The target, an HTH GntR-type domain-containing protein from Actinomycetes, had the sequence: MTDRSQIPEFDPQGPQLVYVALADHIAARIAAGQLAPGARLPAERDLAEEYGVAYLTVRRAARVLRERGLILTVHGKGTFVVDPLPTDEDQQRV

The starting design, a 65-residue minibinder, had the sequence: SASPEEEEQFIRDSFKEMRDLSEEFAELVASGKYSPEEIEELRKSLEEAKAEVLRGIETFLAKNQ

The site combined a target loop at P12–L17, the adjoining V18 and Y19, a turn at G52–A54, and a helix bearing Y55, L56, T57, R59, R60 and R63, with R45 nearby. The binder's first helix offered E17, D20, L21 and E24 to the three arginines of that target helix, while its second laid L42, S45, L46 and E52 along target A54–T57. All structures and outcomes here were computed, so real binding may differ.

Round 1 mutated the binder with L21→Y, L42→Y and L46→E, and predicted binding was far weaker than that of the starting design. These leucines had rested against target R60, Y55 and L56, respectively. The model could no longer place the binder reliably, perhaps because two bulky rings and a charge disrupted a snug nonpolar surface.

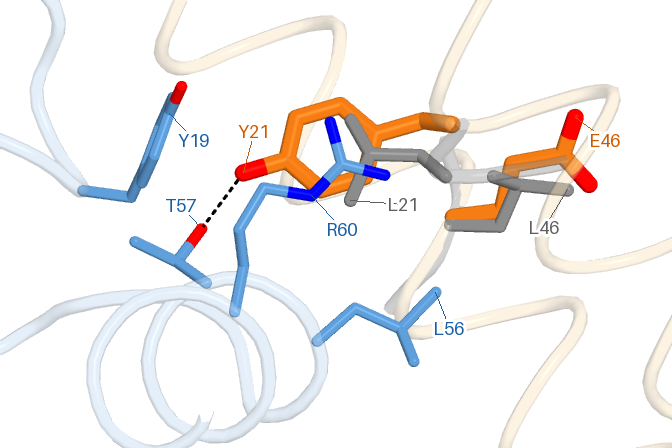
L21→Y and L46→E near target Y19, L56, T57 and R60, with old side chains gray, new ones orange and target residues blue. The close-ups each come from a single predicted structure, whose polar contacts are dashed; the text goes by what most predictions agree on, which may be fewer bonds.

In round 2, the L21→M, E24→D, E52→K variant was predicted to bind much less avidly. Binder L21 and E24 had met the target's arginines, and E52 had hydrogen-bonded to target T57 and the A54 backbone. No dependable complex emerged. Lysine cannot accept hydrogen bonds as glutamate does, making it one plausible cause.

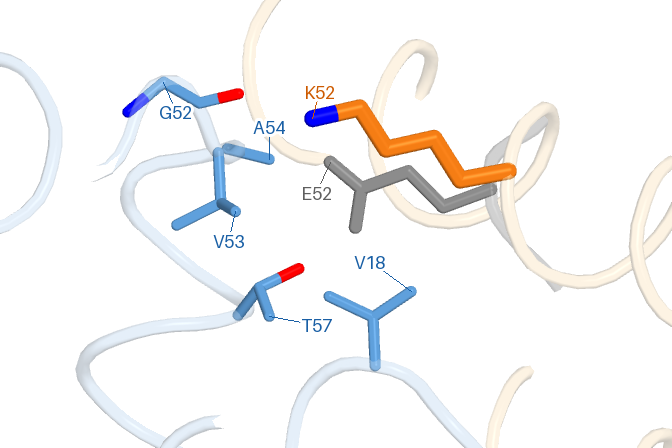
E52→K, laid onto the earlier pose, beside target V53, A54 and T57.

Round 3 paired E17→Q with S45→V, and predicted affinity fell sharply. Binder E17 had formed a salt bridge with target R60, and S45 had hydrogen-bonded to the backbone of target Y55 and L56. Glutamine lacks the charge and valine the hydroxyl, and either loss could explain why the docking became uncertain.

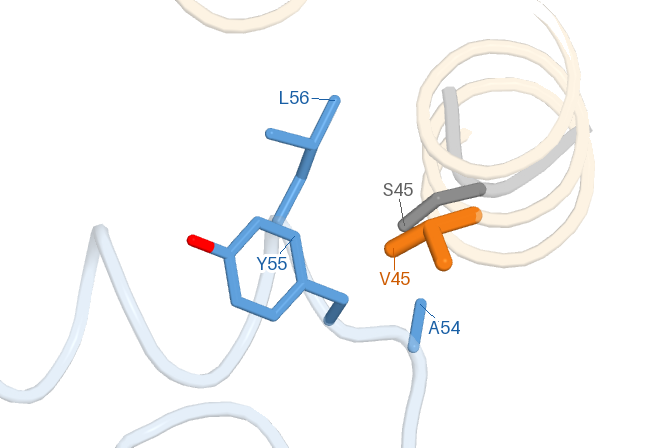
S45→V, laid onto the earlier pose, beside target A54, Y55 and L56.

With F10→L and S45→F in round 4, modelled binding was far weaker and no firm arrangement was found. Binder F10 had only grazed target P15, so the likelier problem was a large ring where serine had approached the target backbone.

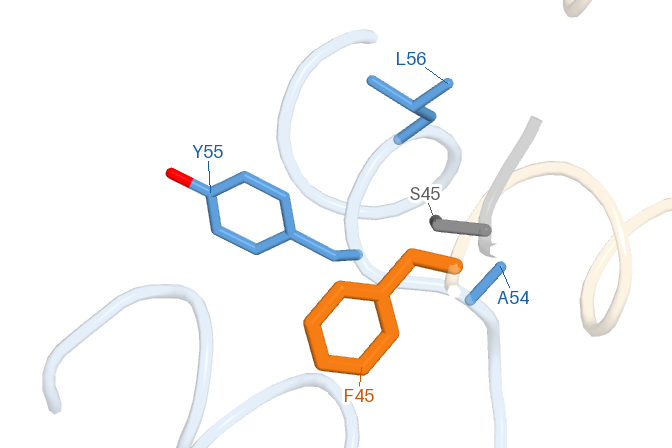
S45→F beside target A54, Y55 and L56.

The round 5 variant, E17→Q, L42→F and S45→M, was expected to bind much less avidly. It gave up the charge facing target R60, enlarged the side chain against target Y55 and again removed the serine hydroxyl. With its position unresolved, the three effects could not be separated.

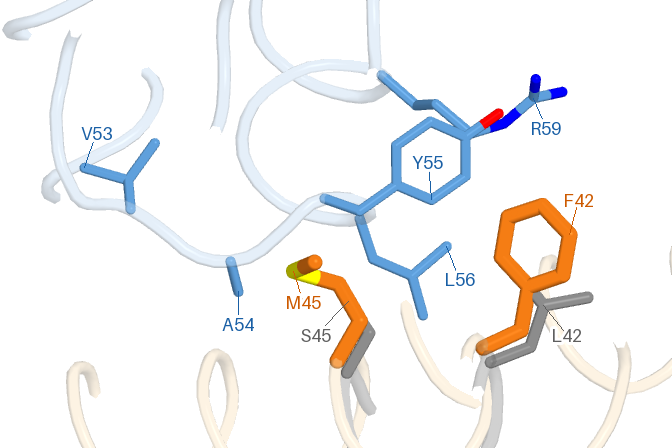
S45→M and L42→F, laid onto the earlier pose, near target A54, Y55, L56 and R59.

Round 6 combined E24→D with R55→A, and predicted affinity rose, making this the working design. Binder E24 had bridged target R59 and R63, whereas the shorter aspartate paired only with R63. Binder position 55 had no lasting target contact before or after. The contacts did not explain the gain, although removing an arginine may have suited this positively charged site.

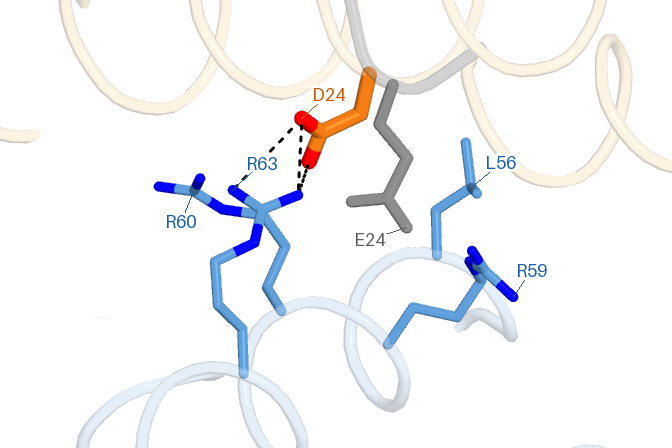
E24→D near target L56, R59, R60 and R63.

Round 7 introduced S45→W, E48→T and E52→F, and computed binding was far weaker than that of the working design. Binder E48 had merely brushed target A54, but S45 and E52 had supplied the hydrogen bonds around target A54–T57. Aromatic rings were probably poor substitutes, and the binder found no convincing placement.

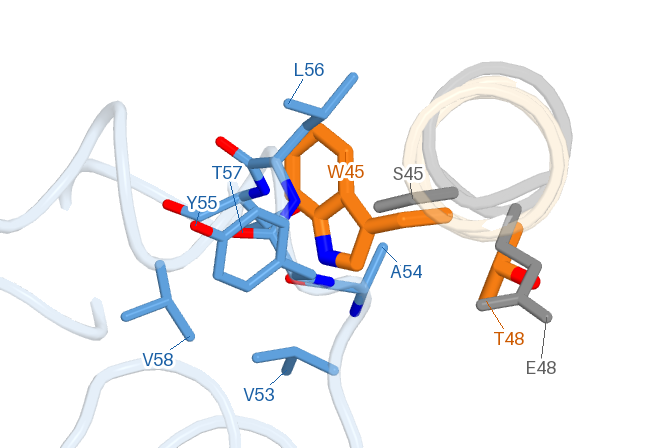
S45→W and E48→T, laid onto the earlier pose, along target V53–V58.

In round 8, the L28→V, Y34→R, F60→Y variant was predicted to bind much less avidly. Binder L28 had leaned on target R59, Y34 lay in a loop without persistent target contact, and F60 skimmed target P15. The complex became poorly defined, possibly through valine's shorter reach or a disturbed binder fold.

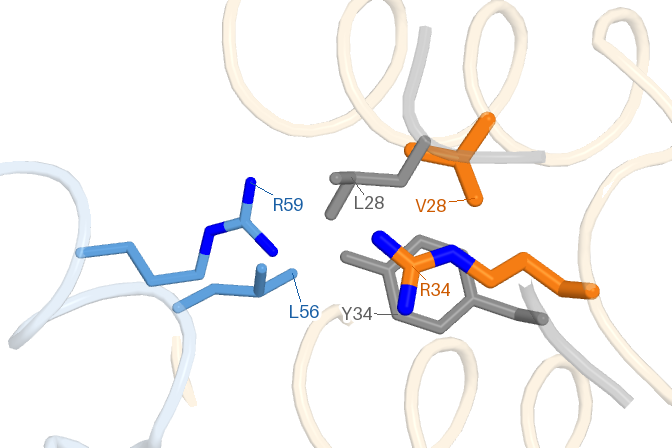
L28→V and Y34→R, with target L56 and R59.

Predicted affinity dropped steeply in round 9 with S14→N, S45→F and T59→M. Binder S14 had lightly touched target L17, and T59 had hydrogen-bonded to target Q13. As with every earlier replacement of S45, no reliable docking remained, which suggested a need for its small polar side chain.

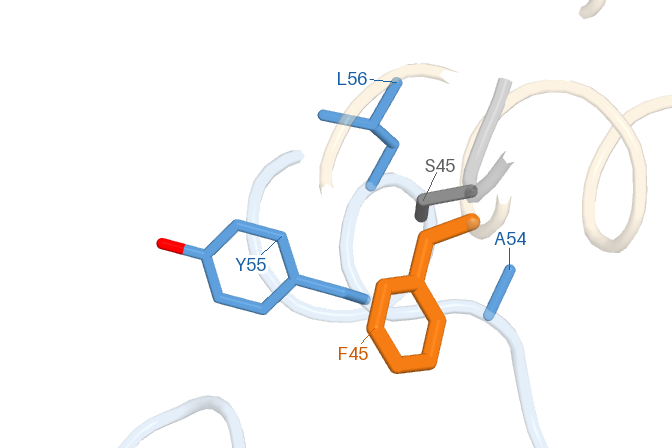
S45→F, laid onto the earlier pose, beside target A54, Y55 and L56.

Round 10 tested E17→R, D20→S and K63→S, and modelled binding was far weaker. Binder K63 had only grazed target Q13, but E17 and D20 had both formed salt bridges with target R60. Removing both acids and adding a like charge probably contributed to the loss of a defined complex.

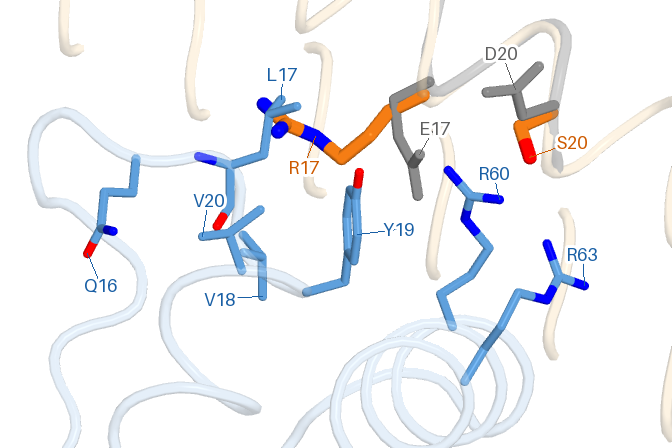
E17→R and D20→S, laid onto the earlier pose, near target L17, Y19, R60 and R63.

The round 11 variant, D13→L, S14→D and F25→R, was expected to bind much less avidly and could not be placed with confidence. Binder D13 and S14 had brushed target L17, and F25 target L56. Such faint contacts explained little, though a charge in place of F25 may have upset packing between the binder's helices.

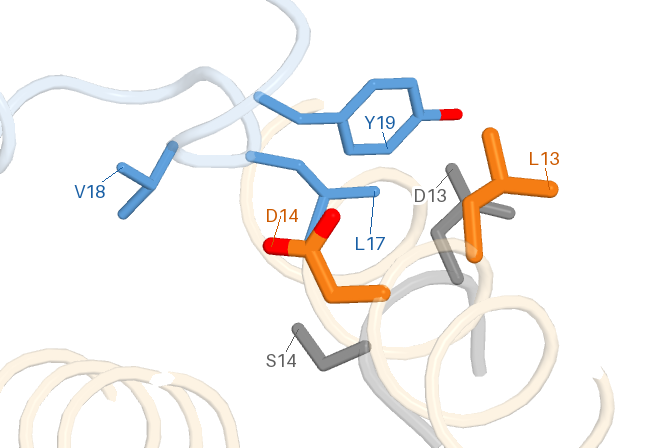
S14→D and D13→L, laid onto the earlier pose, beside target L17, V18 and Y19.

Round 12 brought D20→S, E41→L and L42→M, and predicted affinity fell markedly. Binder M42 still lay against target Y55, but the salt bridges from D20 to target R60 and from E41 to target R45 disappeared. Binder S45 also stopped nestling against target L56, so the cost may have been spread over several positions.

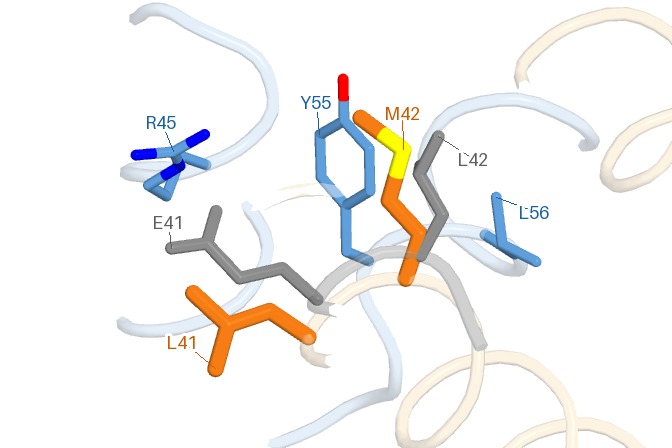
L42→M and E41→L near target R45, Y55 and L56.

With D20→A, E48→K and K63→R in round 13, computed binding was stronger, and all three were carried forward. Binder K48 lay across target V53 and A54, where glutamate had scarcely reached A54, and binder R63 turned a passing contact with target Q13 into a backbone hydrogen bond. These additions may have outweighed the loss of the D20 salt bridge to target R60, which was evidently dispensable here.

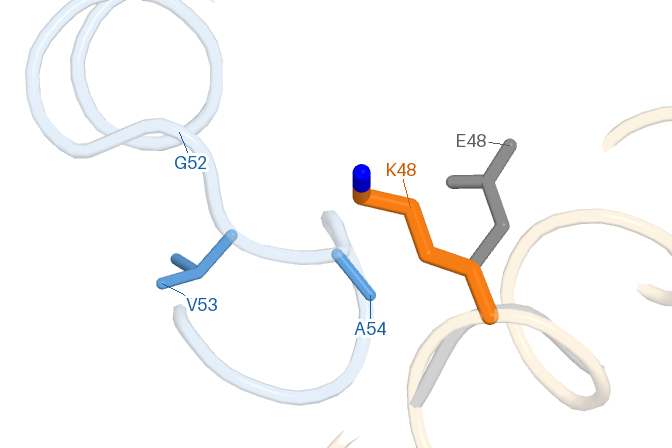
E48→K beside target G52, V53 and A54.

In round 14, the P36→E, G56→N, T59→A variant was predicted to bind more avidly and became the working design. Binder position 36 stayed clear of the target. Where glycine had offered no stable contact, binder N56 hydrogen-bonded to the target G14 backbone and met V18, while binder A59 settled against target Q13. Binder R63 also bonded to the G14 backbone, and F10 gained a contact with target L17 as binder E17 lost one. A closer grip on this loop plausibly accounted for the gain.

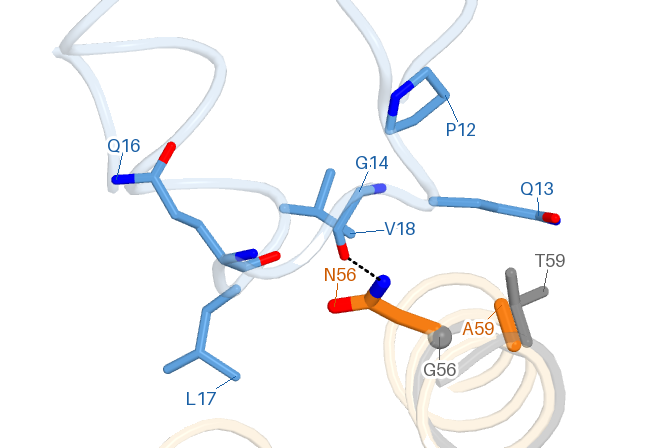
G56→N and T59→A near target Q13, G14 and V18.

Round 15 paired S14→T with L21→Q, and predicted affinity declined steeply. Threonine, like serine, only skimmed target L17. Binder L21 had fitted against target L56 and R60, but the polar glutamine met them loosely, suggesting a need for a nonpolar side chain. Although binder E17 regained target L17, the binder lost contacts with target G14, Q16 and V18.

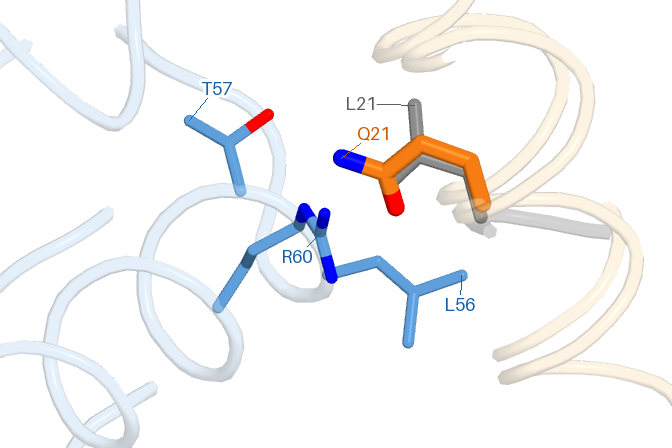
L21→Q near target L56, T57 and R60.

Round 16 made L28→V, L42→Y and K48→L, and modelled binding was far weaker. Binder Y42 touched target Y55, L56 and R59 and hydrogen-bonded to the last, and binder E41 paired with target R45. However, binder V28 fell short of target R59, and L48 lost most of lysine's contact with target V53 and A54. The new interactions apparently did not compensate.

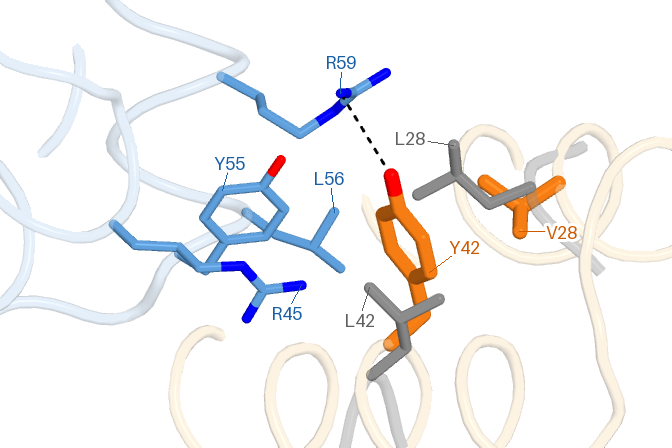
L42→Y and L28→V near target R45, Y55, L56 and R59.

The round 17 variant, D24→N and A49→T, was expected to bind much less avidly, and its placement was uncertain. Asparagine removed the charge that had paired with target R63. Binder A49 had sat just within reach of target A54, L56 and T57, where a branched side chain may have lacked room.

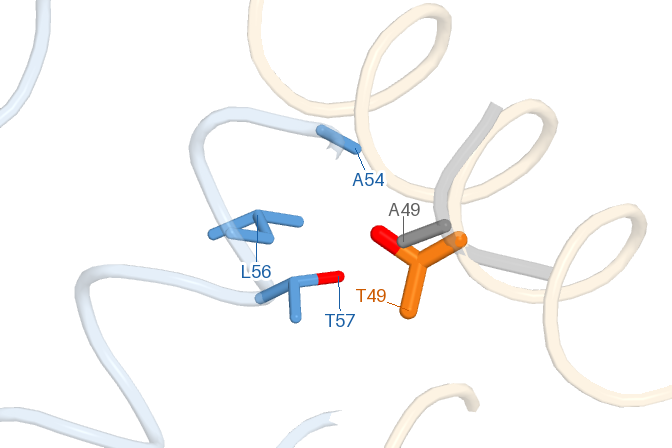
A49→T beside target A54, L56 and T57.

Predicted affinity dropped sharply in round 18 with D13→N, S14→Y and E52→R. Binder N13 pressed more closely on target L17, and Y14 skimmed target G14–L17. Binder R52 turned toward target P12, abandoning glutamate's hydrogen bonds to target A54 and T57. Contacts along the target loop shifted, and binder E17 lost its salt bridge to target R60. These lost polar anchors probably mattered most.

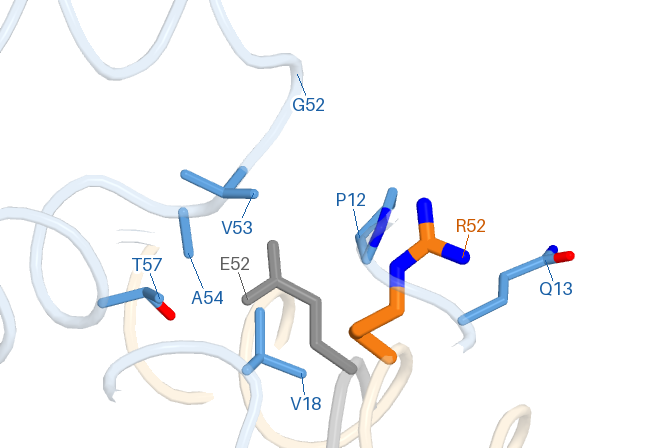
E52→R near target P12, V53, A54 and T57.

Round 19 combined E17→N, D24→K and A49→R, and computed binding was far weaker, with no trustworthy complex. The mutations removed the acids facing target R60 and R63 and put a long side chain near target A54, L56 and T57. Charge repulsion and crowding were both plausible causes.

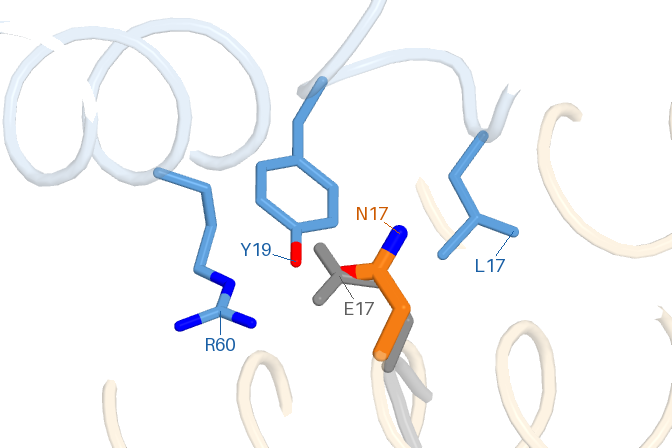
E17→N, laid onto the earlier pose, near target L17, Y19 and R60.

The best design overall came from round 14 and carried D20→A, E24→D, P36→E, E48→K, R55→A, G56→N, T59→A and K63→R. Its interface was modelled with confidence, and it was predicted to bind far better than the starting design.

Its sequence was: SASPEEEEQFIRDSFKEMRALSEDFAELVASGKYSEEEIEELRKSLEKAKAEVLANIEAFLARNQ

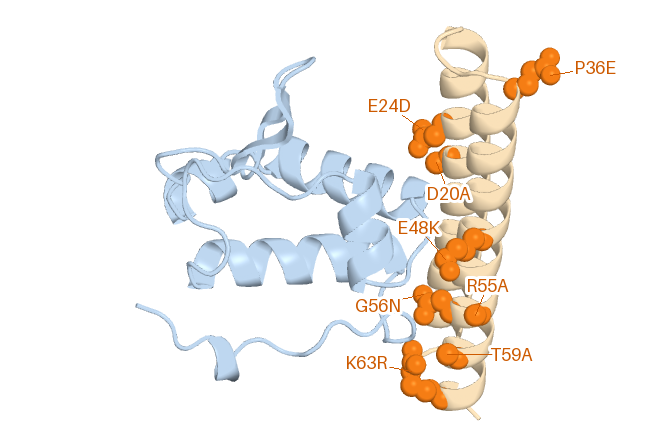
The final complex, with the target pale blue, the binder pale orange and side chains that differ from the start as orange spheres.

Because mutations always came in groups, the preferences of single positions remained inferences. The predictions favored acids at binder positions 17 and 24, facing target R60 and R63, and leucines at 21, 28, 42 and 46, covering target Y55, L56 and the arginine stems of R59 and R60. Around target V53–T57, they favored the hydrogen bonds of binder S45 and E52, a small A49 and the long chain of K48. At the target's Q13–V18 stretch, they favored binder N56 and R63 as backbone partners, with F10 and A59 providing nonpolar contact. They disfavored variants that put nonpolar bulk at binder position 45, neutralized or reversed the acids at 17, 24 or 52, enlarged A49, or replaced the interface leucines with shorter, polar or aromatic side chains.